Researcher: The target is a lysozyme from Clostridium, possibly just one domain of it: MKQIVDISNLNGNVDLQIFKSAGYKGIVAKVSEGETFVDRLWGQNYGNARALNLMVGLYHFARFKNKAKAIREANFFVSLIQNISPNFVVLDFQQDCSGDVTDVCLAFLDSIFL

The starting minibinder is: MSEKEKIRRREEEIAREILERFAKRHGPNKKVWLIINFEKDEDGNPKRRPQKAFAPNEEPLEIYHVPPDKTGNPIEYLEEEEEEEEEEEEEEQ

Folding the sequences together gives this model.
Amino acid sequence: MKQIVDISNLNGNVDLQIFKSAGYKGIVAKVSEGETFVDRLWGQNYGNARALNLMVGLYHFARFKNKAKAIREANFFVSLIQNISPNFVVLDFQQDCSGDVTDVCLAFLDSIFL
Amino acid sequence: MSEKEKIRRREEEIAREILERFAKRHGPNKKVWLIINFEKDEDGNPKRRPQKAFAPNEEPLEIYHVPPDKTGNPIEYLEEEEEEEEEEEEEEQ
Repeated sequence: MKQIVDISNLNGNVDLQIFKSAGYKGIVAKVSEGETFVDRLWGQNYGNARALNLMVGLYHFARFKNKAKAIREANFFVSLIQNISPNFVVLDFQQDCSGDVTDVCLAFLDSIFL
Repeated sequence: MSEKEKIRRREEEIAREILERFAKRHGPNKKVWLIINFEKDEDGNPKRRPQKAFAPNEEPLEIYHVPPDKTGNPIEYLEEEEEEEEEEEEEEQ
């Protein structure tokens, strides 16, 4: 059985009750991407998941390939979510950055939890 | 081992390394998940595929992407994704 559904502003207004009724445990909702993009529906998606007692993860889509950019993206993500308590935070890393991936992702995560 | 399997094995290895080092620095109880996807399509973009969220001390969770502009029945989206993944595996072999 599938457990989590990934949603973002590209999905428009999603009726989360349909997913809950289908047996999904929760969602991951996009918040931000890179240093400047904010998903316009993240607050609504977060609130709707909470209202249904679904698990909710808030994710950042990475555009960084070095530590300095990772830190800036982390600061941006934190600036958006610092006053709420999701069930988990999610780093979504799909960049072509072999060799340094562990270090840059840790720079991001360290910056979130400073 | 196929190229697809090598990539996915590497994704999990990196995810576990990150989570282990993170837990050593911040403790085991921070709620952090990783989605890591190094697979690329023909245009060099991250390949659309079912994702895994790597989490501390547990099996990866399956993450299903709702296609753009779709807000309807999730069963329809799930069937579409599974067919796409199976078709890709058959074509690779």

Modeller: All structures and effects described here are computed predictions, not measurements, and real binding may differ.

Researcher: What does L34W/P74H do to the starting design?

Modeller: Predicted affinity is far lower. The binder's strand residue L34 rests against target L91, whereas tryptophan meets L109 instead. P74, in the second helix, touches target I18, F19 and Y24, and histidine loses that hold. Either mutation could be spoiling a close hydrophobic fit.

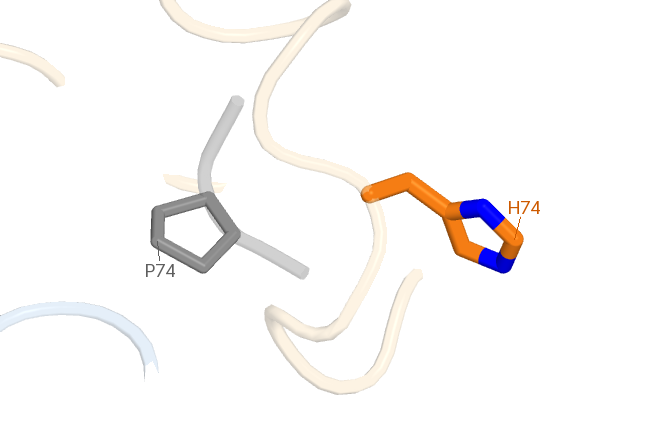
P74H, with the old binder laid onto the new pose and no target residue close enough to draw; close-ups show old side chains in gray, new ones in orange and target residues in blue. Dashes in these pictures mark polar contacts in a single prediction; the description keeps to bonds found in a majority of the models.

Researcher: And F38M/N73Q, also from the start?

Modeller: It ranks far worse, and the complex cannot be placed reliably. In the starting design, loop residue F38 lies against target F93 and V101, while N73 only grazes target I18. Losing the aromatic ring may matter, but that is an inference.

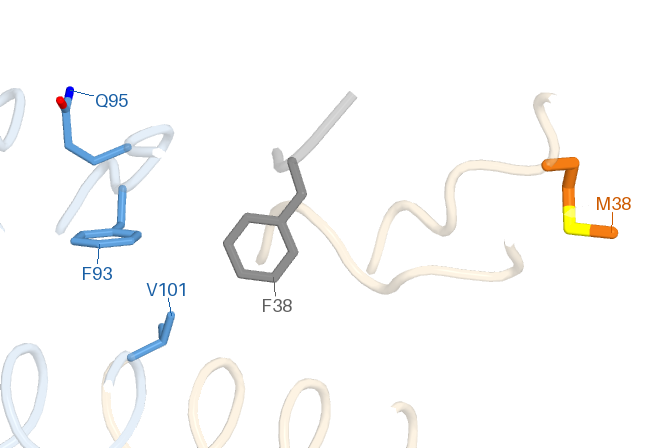
F38M laid onto the earlier design's pose, with target F93, Q95 and V101.

Researcher: What about I14S/E17Y in the first helix?

Modeller: This is a much poorer predicted binder, again with an uncertain pose. Originally E17 hydrogen-bonds to target T102, and I14 brushes V101 and T102. Removing both a carboxylate and a hydrophobic group may unsettle the helix there.

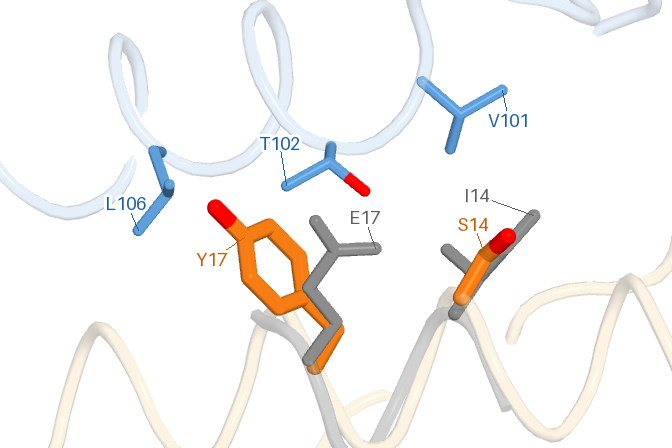
I14S/E17Y laid onto the earlier design's pose, with target V101, T102 and L106.

Researcher: How does F22A/E62V fare?

Modeller: It ranks about level, so the start remains the best design so far. In the first helix, F22 covers target L109 and F113; alanine reaches only L109, though binder H26 and N29 now touch F113. In the third strand, V62 keeps the backbone bond to target I4 and adds contact with M1. A loss and a gain may cancel.

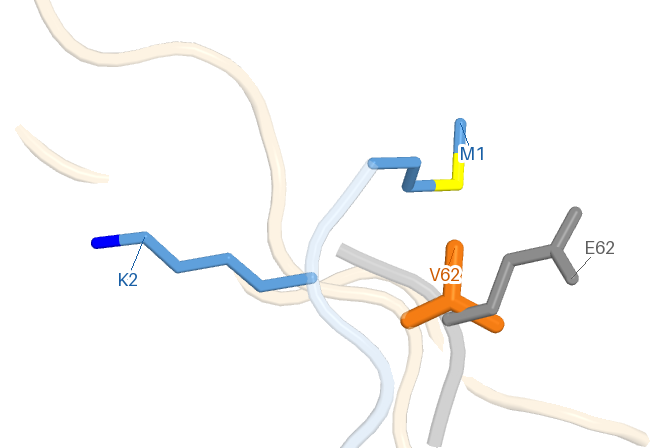
E62V with target M1 and K2.

Researcher: And Y64F/V66I?

Modeller: Predicted affinity is essentially unchanged, and neither is kept. F64 preserves the third strand's backbone bonds to target I4 and D6 and adds contact with F19 and Y24. In the following loop, I66 reaches target V5 and V14, but backbone bonds to N11 disappear, perhaps offsetting the extra packing.

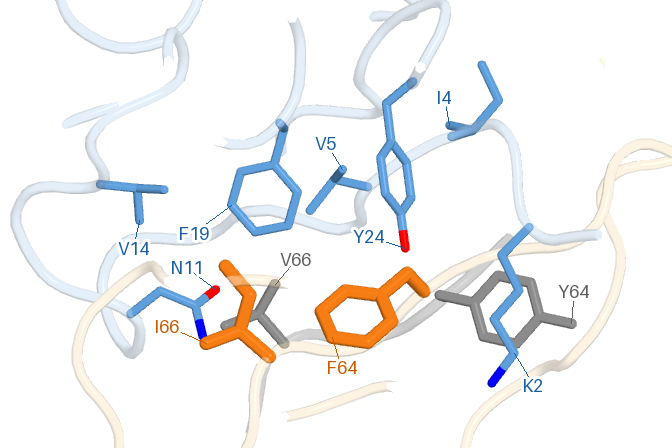
Y64F/V66I with target I4, V5, N11, V14, F19 and Y24.

Researcher: What happens with Q51M/E82D?

Modeller: The design ranks far worse, with no dependable pose. Q51, in the second strand, only skims target Q94, and E82, in the second helix, has no stable contact in the starting design. The contacts don't explain the drop.

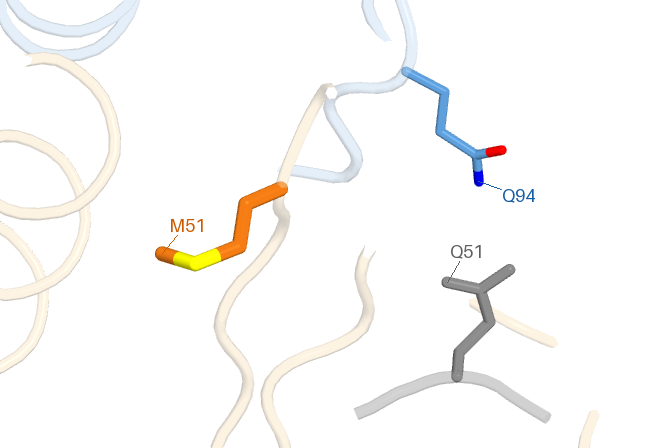
Q51M laid onto the earlier design's pose, with target Q94.

Researcher: What about E62V/E81K?

Modeller: The modelled interface improves, making this the best design so far. V62 now only brushes target Q3 and I4, and position 81, in the second helix, has no lasting contact before or after. Elsewhere, binder T71 gains a hydrogen bond to target N11 and I75 meets F19, while F38 loses F93. The benefit may be indirect, and neither mutation can be credited alone.

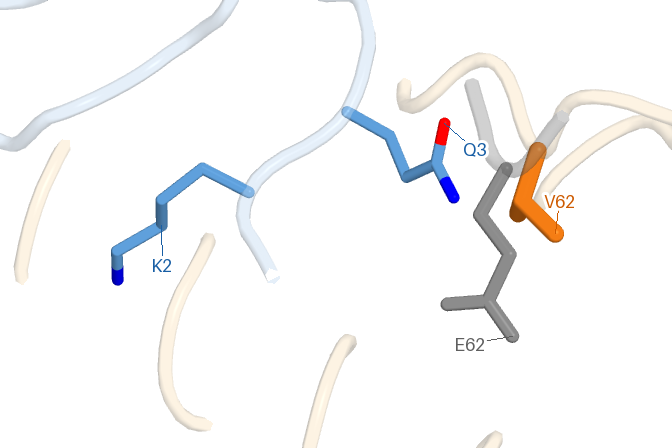
E62V with target K2 and Q3.

Researcher: And W33F/E85F on top of that?

Modeller: The pair is predicted to boost binding, and both are carried forward. Like tryptophan, F33 in the first strand touches target F88 and keeps the backbone bonds to V89 and L91. In the second helix, E85 has no settled partner, whereas phenylalanine lies against target M1, as binder K52 now does. Covering that hydrophobic methionine plausibly helps, though the smaller ring at 33 may also contribute.

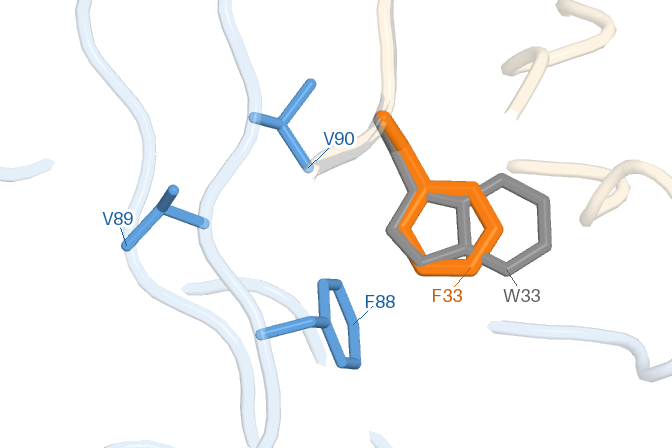
W33F with target F88, V89 and V90.

Researcher: How does Y64M/L78I compare with that design?

Modeller: It is a poorer predicted binder. M64 keeps the backbone bonds but loses tyrosine's contacts with target Q3 and Y24. I78, in the second helix, still meets target F19 and Y24. Binder K52, E59 and P60 also let go of target M1, so a ring at 64 may help seat this region.

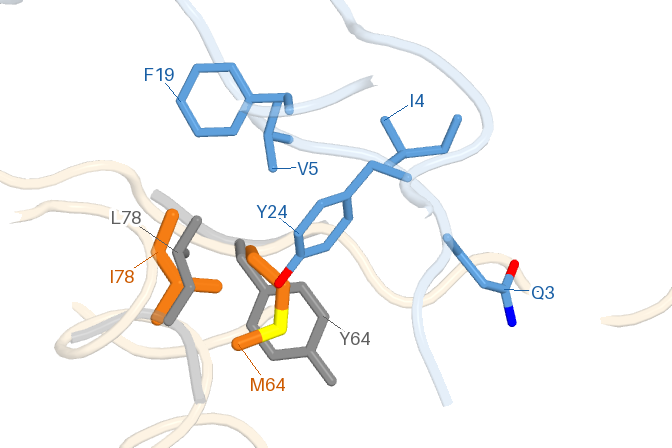
Y64M/L78I with target Q3, I4, V5, F19 and Y24.

Researcher: And Y64N/V66R?

Modeller: The modelled interface deteriorates sharply. N64 hydrogen-bonds to target Q3 and still touches Y24, but R66 loses valine's backbone bond to N11, and binder T71 loses its bond there too. Arginine's charged side chain, now against target V5 and F19, probably suits that hydrophobic spot poorly, although the missing ring could share the blame.

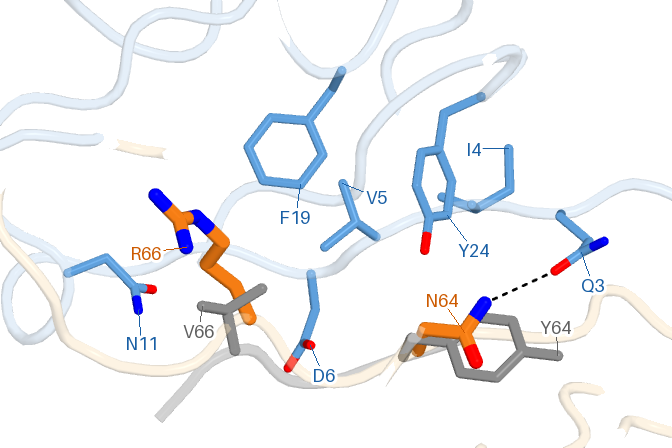
Y64N/V66R with target Q3, V5, N11, F19 and Y24.

Researcher: What do K52R/L61I do?

Modeller: Predicted affinity is lower. R52, in the second strand, loses lysine's contact with target M1. In the third strand, L61 nestles against target K2, I4 and F88, whereas isoleucine only grazes that area. Binder E59, P60 and V62 also lose M1, suggesting that this corner is sensitive to side-chain shape.

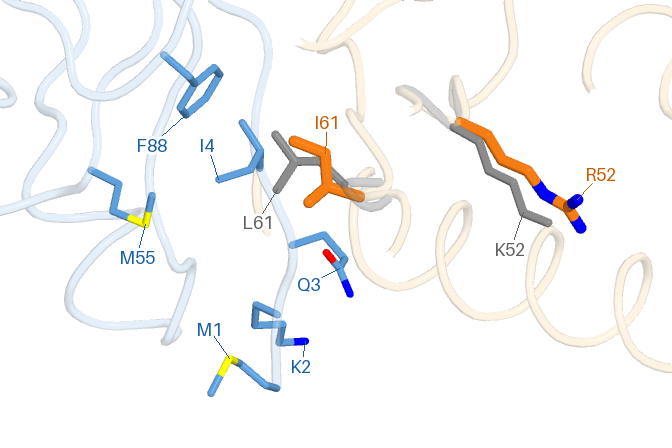
K52R/L61I with target M1, K2, Q3, I4 and F88.

Researcher: How about I18T/Y64F?

Modeller: The ranking holds steady, and neither is adopted. In the binder's first helix, I18 touches target T102 and C105; threonine keeps C105, adds L106 and hydrogen-bonds to T102, perhaps replacing the bond that E17 loses. F64 gives up target Y24 but retains Q3 and the strand pairing.

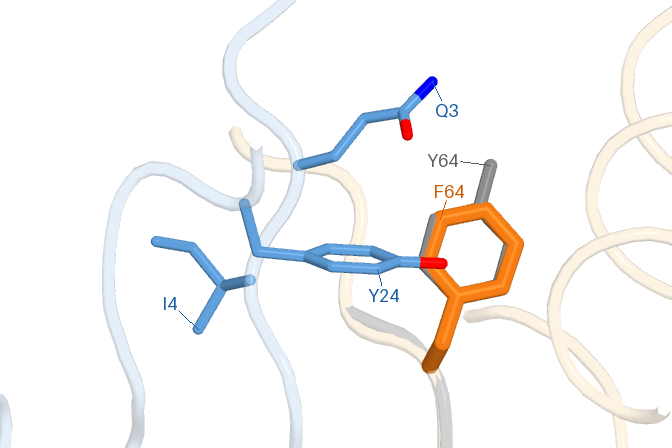
Y64F with target Q3, I4 and Y24.

Researcher: And Y64F/E89L?

Modeller: Predicted binding is about the same, so the best design so far stands. F64 reproduces tyrosine's contacts, suggesting that the hydroxyl is dispensable. L89, in the second helix, sits more firmly against target M1 than glutamate does, without evident benefit.

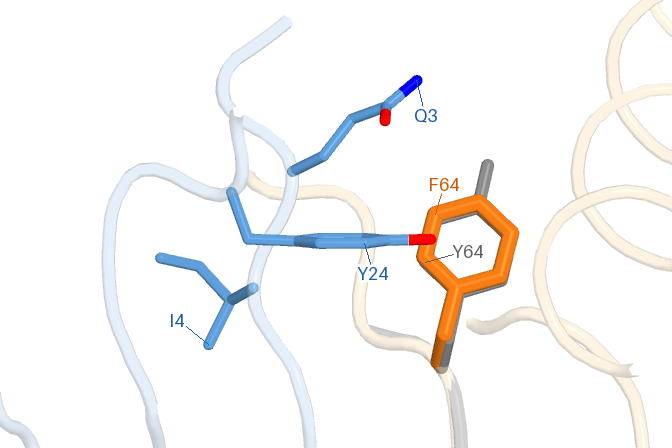
Y64F with target Q3, I4 and Y24.

Researcher: What comes of H26K/V62F?

Modeller: They are predicted to diminish binding. At the end of the first helix, K26 still touches target F113 but lacks histidine's hydrogen bond to D110, despite its complementary charge. F62 loses valine's contact with target M1 and its backbone bond to K2, possibly because the ring is too bulky.

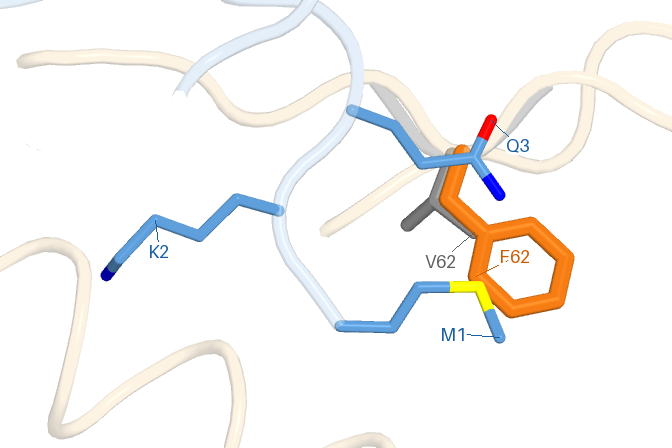
V62F with target M1, K2 and Q3.

Researcher: And F22M/F33L?

Modeller: That version ranks worse. M22 retains target L109 and F113, while L33 retains F88 and the backbone bonds and adds V90. Flat rings may fit these surfaces better, but alanine at 22 is tolerated in another pairing, and the local contacts offer no clear explanation.

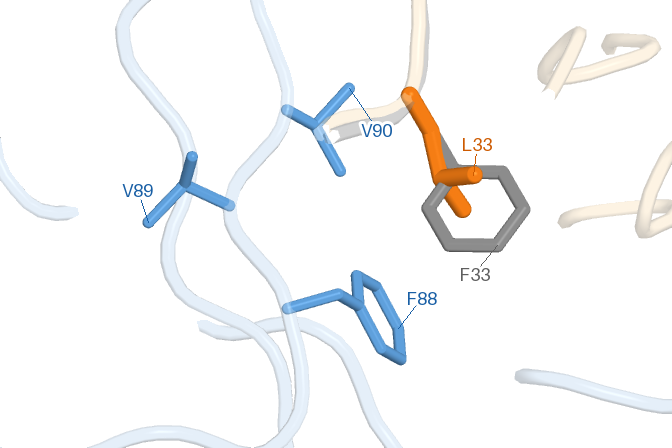
F33L with target F88, V89 and V90.

Researcher: What about Q51N/T71D?

Modeller: The modelled interface deteriorates. Position 51 skims target Q94 either way. Loop residue T71 touches and hydrogen-bonds to target N11, whereas aspartate loses the contact, and nearby binder P68 leaves target L10. A small neutral hydroxyl seems better suited here than a charge, though the mutations are not separated.

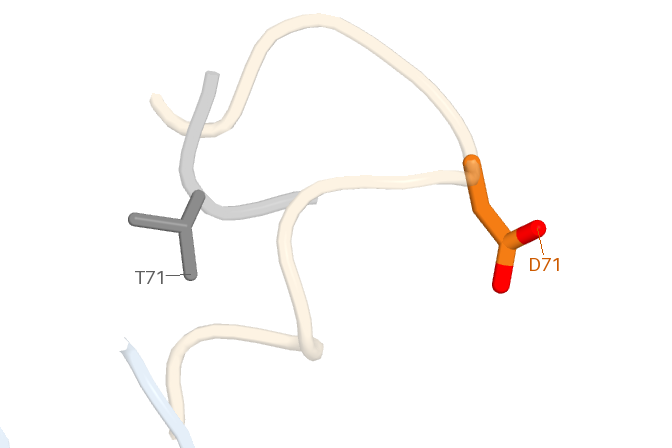
T71D, with the old binder laid onto the new pose and no target residue close enough to draw.

Researcher: How do V32H/K40H do?

Modeller: Predicted affinity drops, despite added contacts. H32, in the first strand, keeps valine's partners, target V89 and F113, and adds I112. In the loop, H40 hydrogen-bonds to the backbone of target Q94 and touches D96, both of which lysine only brushes. Burying a polar ring among hydrophobic residues at 32 may outweigh those gains.

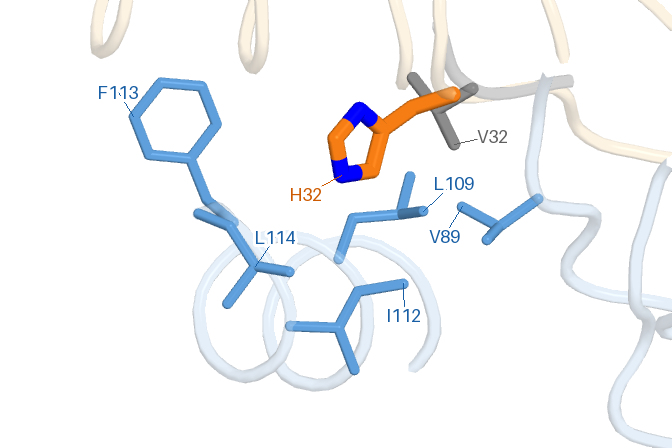
V32H with target V89, L109, I112, F113 and L114.

Researcher: And I18Q/I36Y?

Modeller: The result is a poorer predicted binder. Binder Q18 keeps target T102 and C105 and bonds to the T102 backbone. In the first strand, Y36 extends beyond isoleucine's partner, target F93, to V101 and C105. Meanwhile binder E17 loses its bond to T102 and F38 loses V101. Since threonine is tolerated at 18, crowding seems likelier than polarity alone.

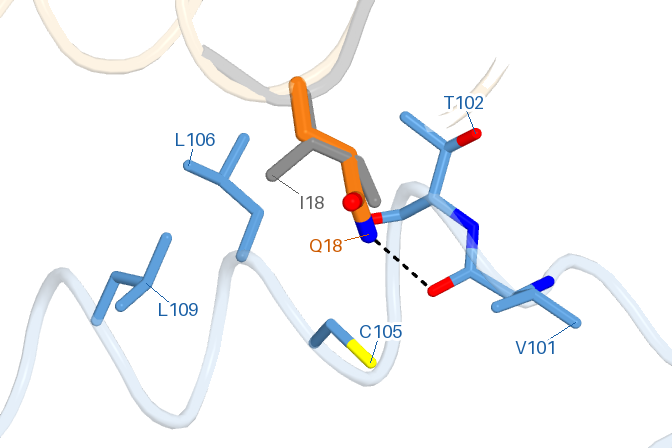
I18Q with target V101, T102, C105, L106 and L109.

Researcher: Which design is best overall?

Modeller: The one from round eight, carrying W33F/E62V/E81K/E85F. It ranks far better than the start and has a confidently predicted interface: MSEKEKIRRREEEIAREILERFAKRHGPNKKVFLIINFEKDEDGNPKRRPQKAFAPNEEPLVIYHVPPDKTGNPIEYLEEKEEEFEEEEEEEQ

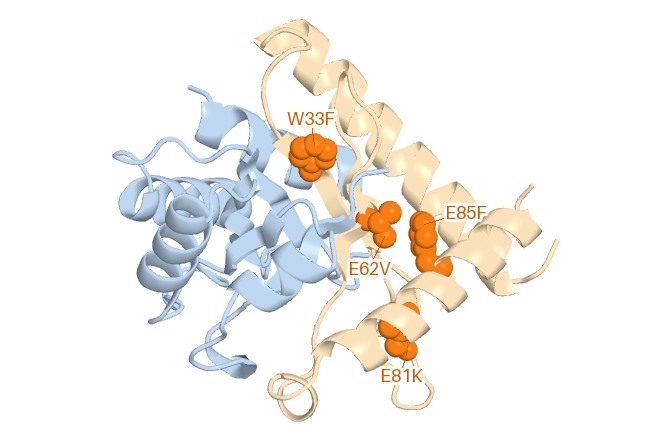
The final complex, with the target in pale blue, the binder in pale orange and side chains that differ from the start as orange spheres.

Researcher: What does this target want from a binder?

Modeller: The predictions favor two paired strand edges: binder 31 to 37 along target V89, L91 and F93, and binder 62 to 64 along target K2, I4 and D6. Around them, they favor well-fitting hydrophobic side chains at binder V32, F33, L34, I36, F38, L61 and V62, with tyrosine or phenylalanine at 64.

The binder's first helix covers the target's hydrophobic helix face with I18 and F22, flanked by polar pairings: E17 with target T102, R21 with D103, and R25 and H26 with D110. Binder V66, P74 and L78 cover target F19, T71 bonds to target N11, and K52 and F85 gather around target M1.

The predictions disfavor designs with charges at binder 66 or 71, histidine at 32 or 74, or large rings at 34, 36 or 62. Each comes from a paired mutation, so individual roles remain inferences, and extra contacts alone do not guarantee higher predicted affinity.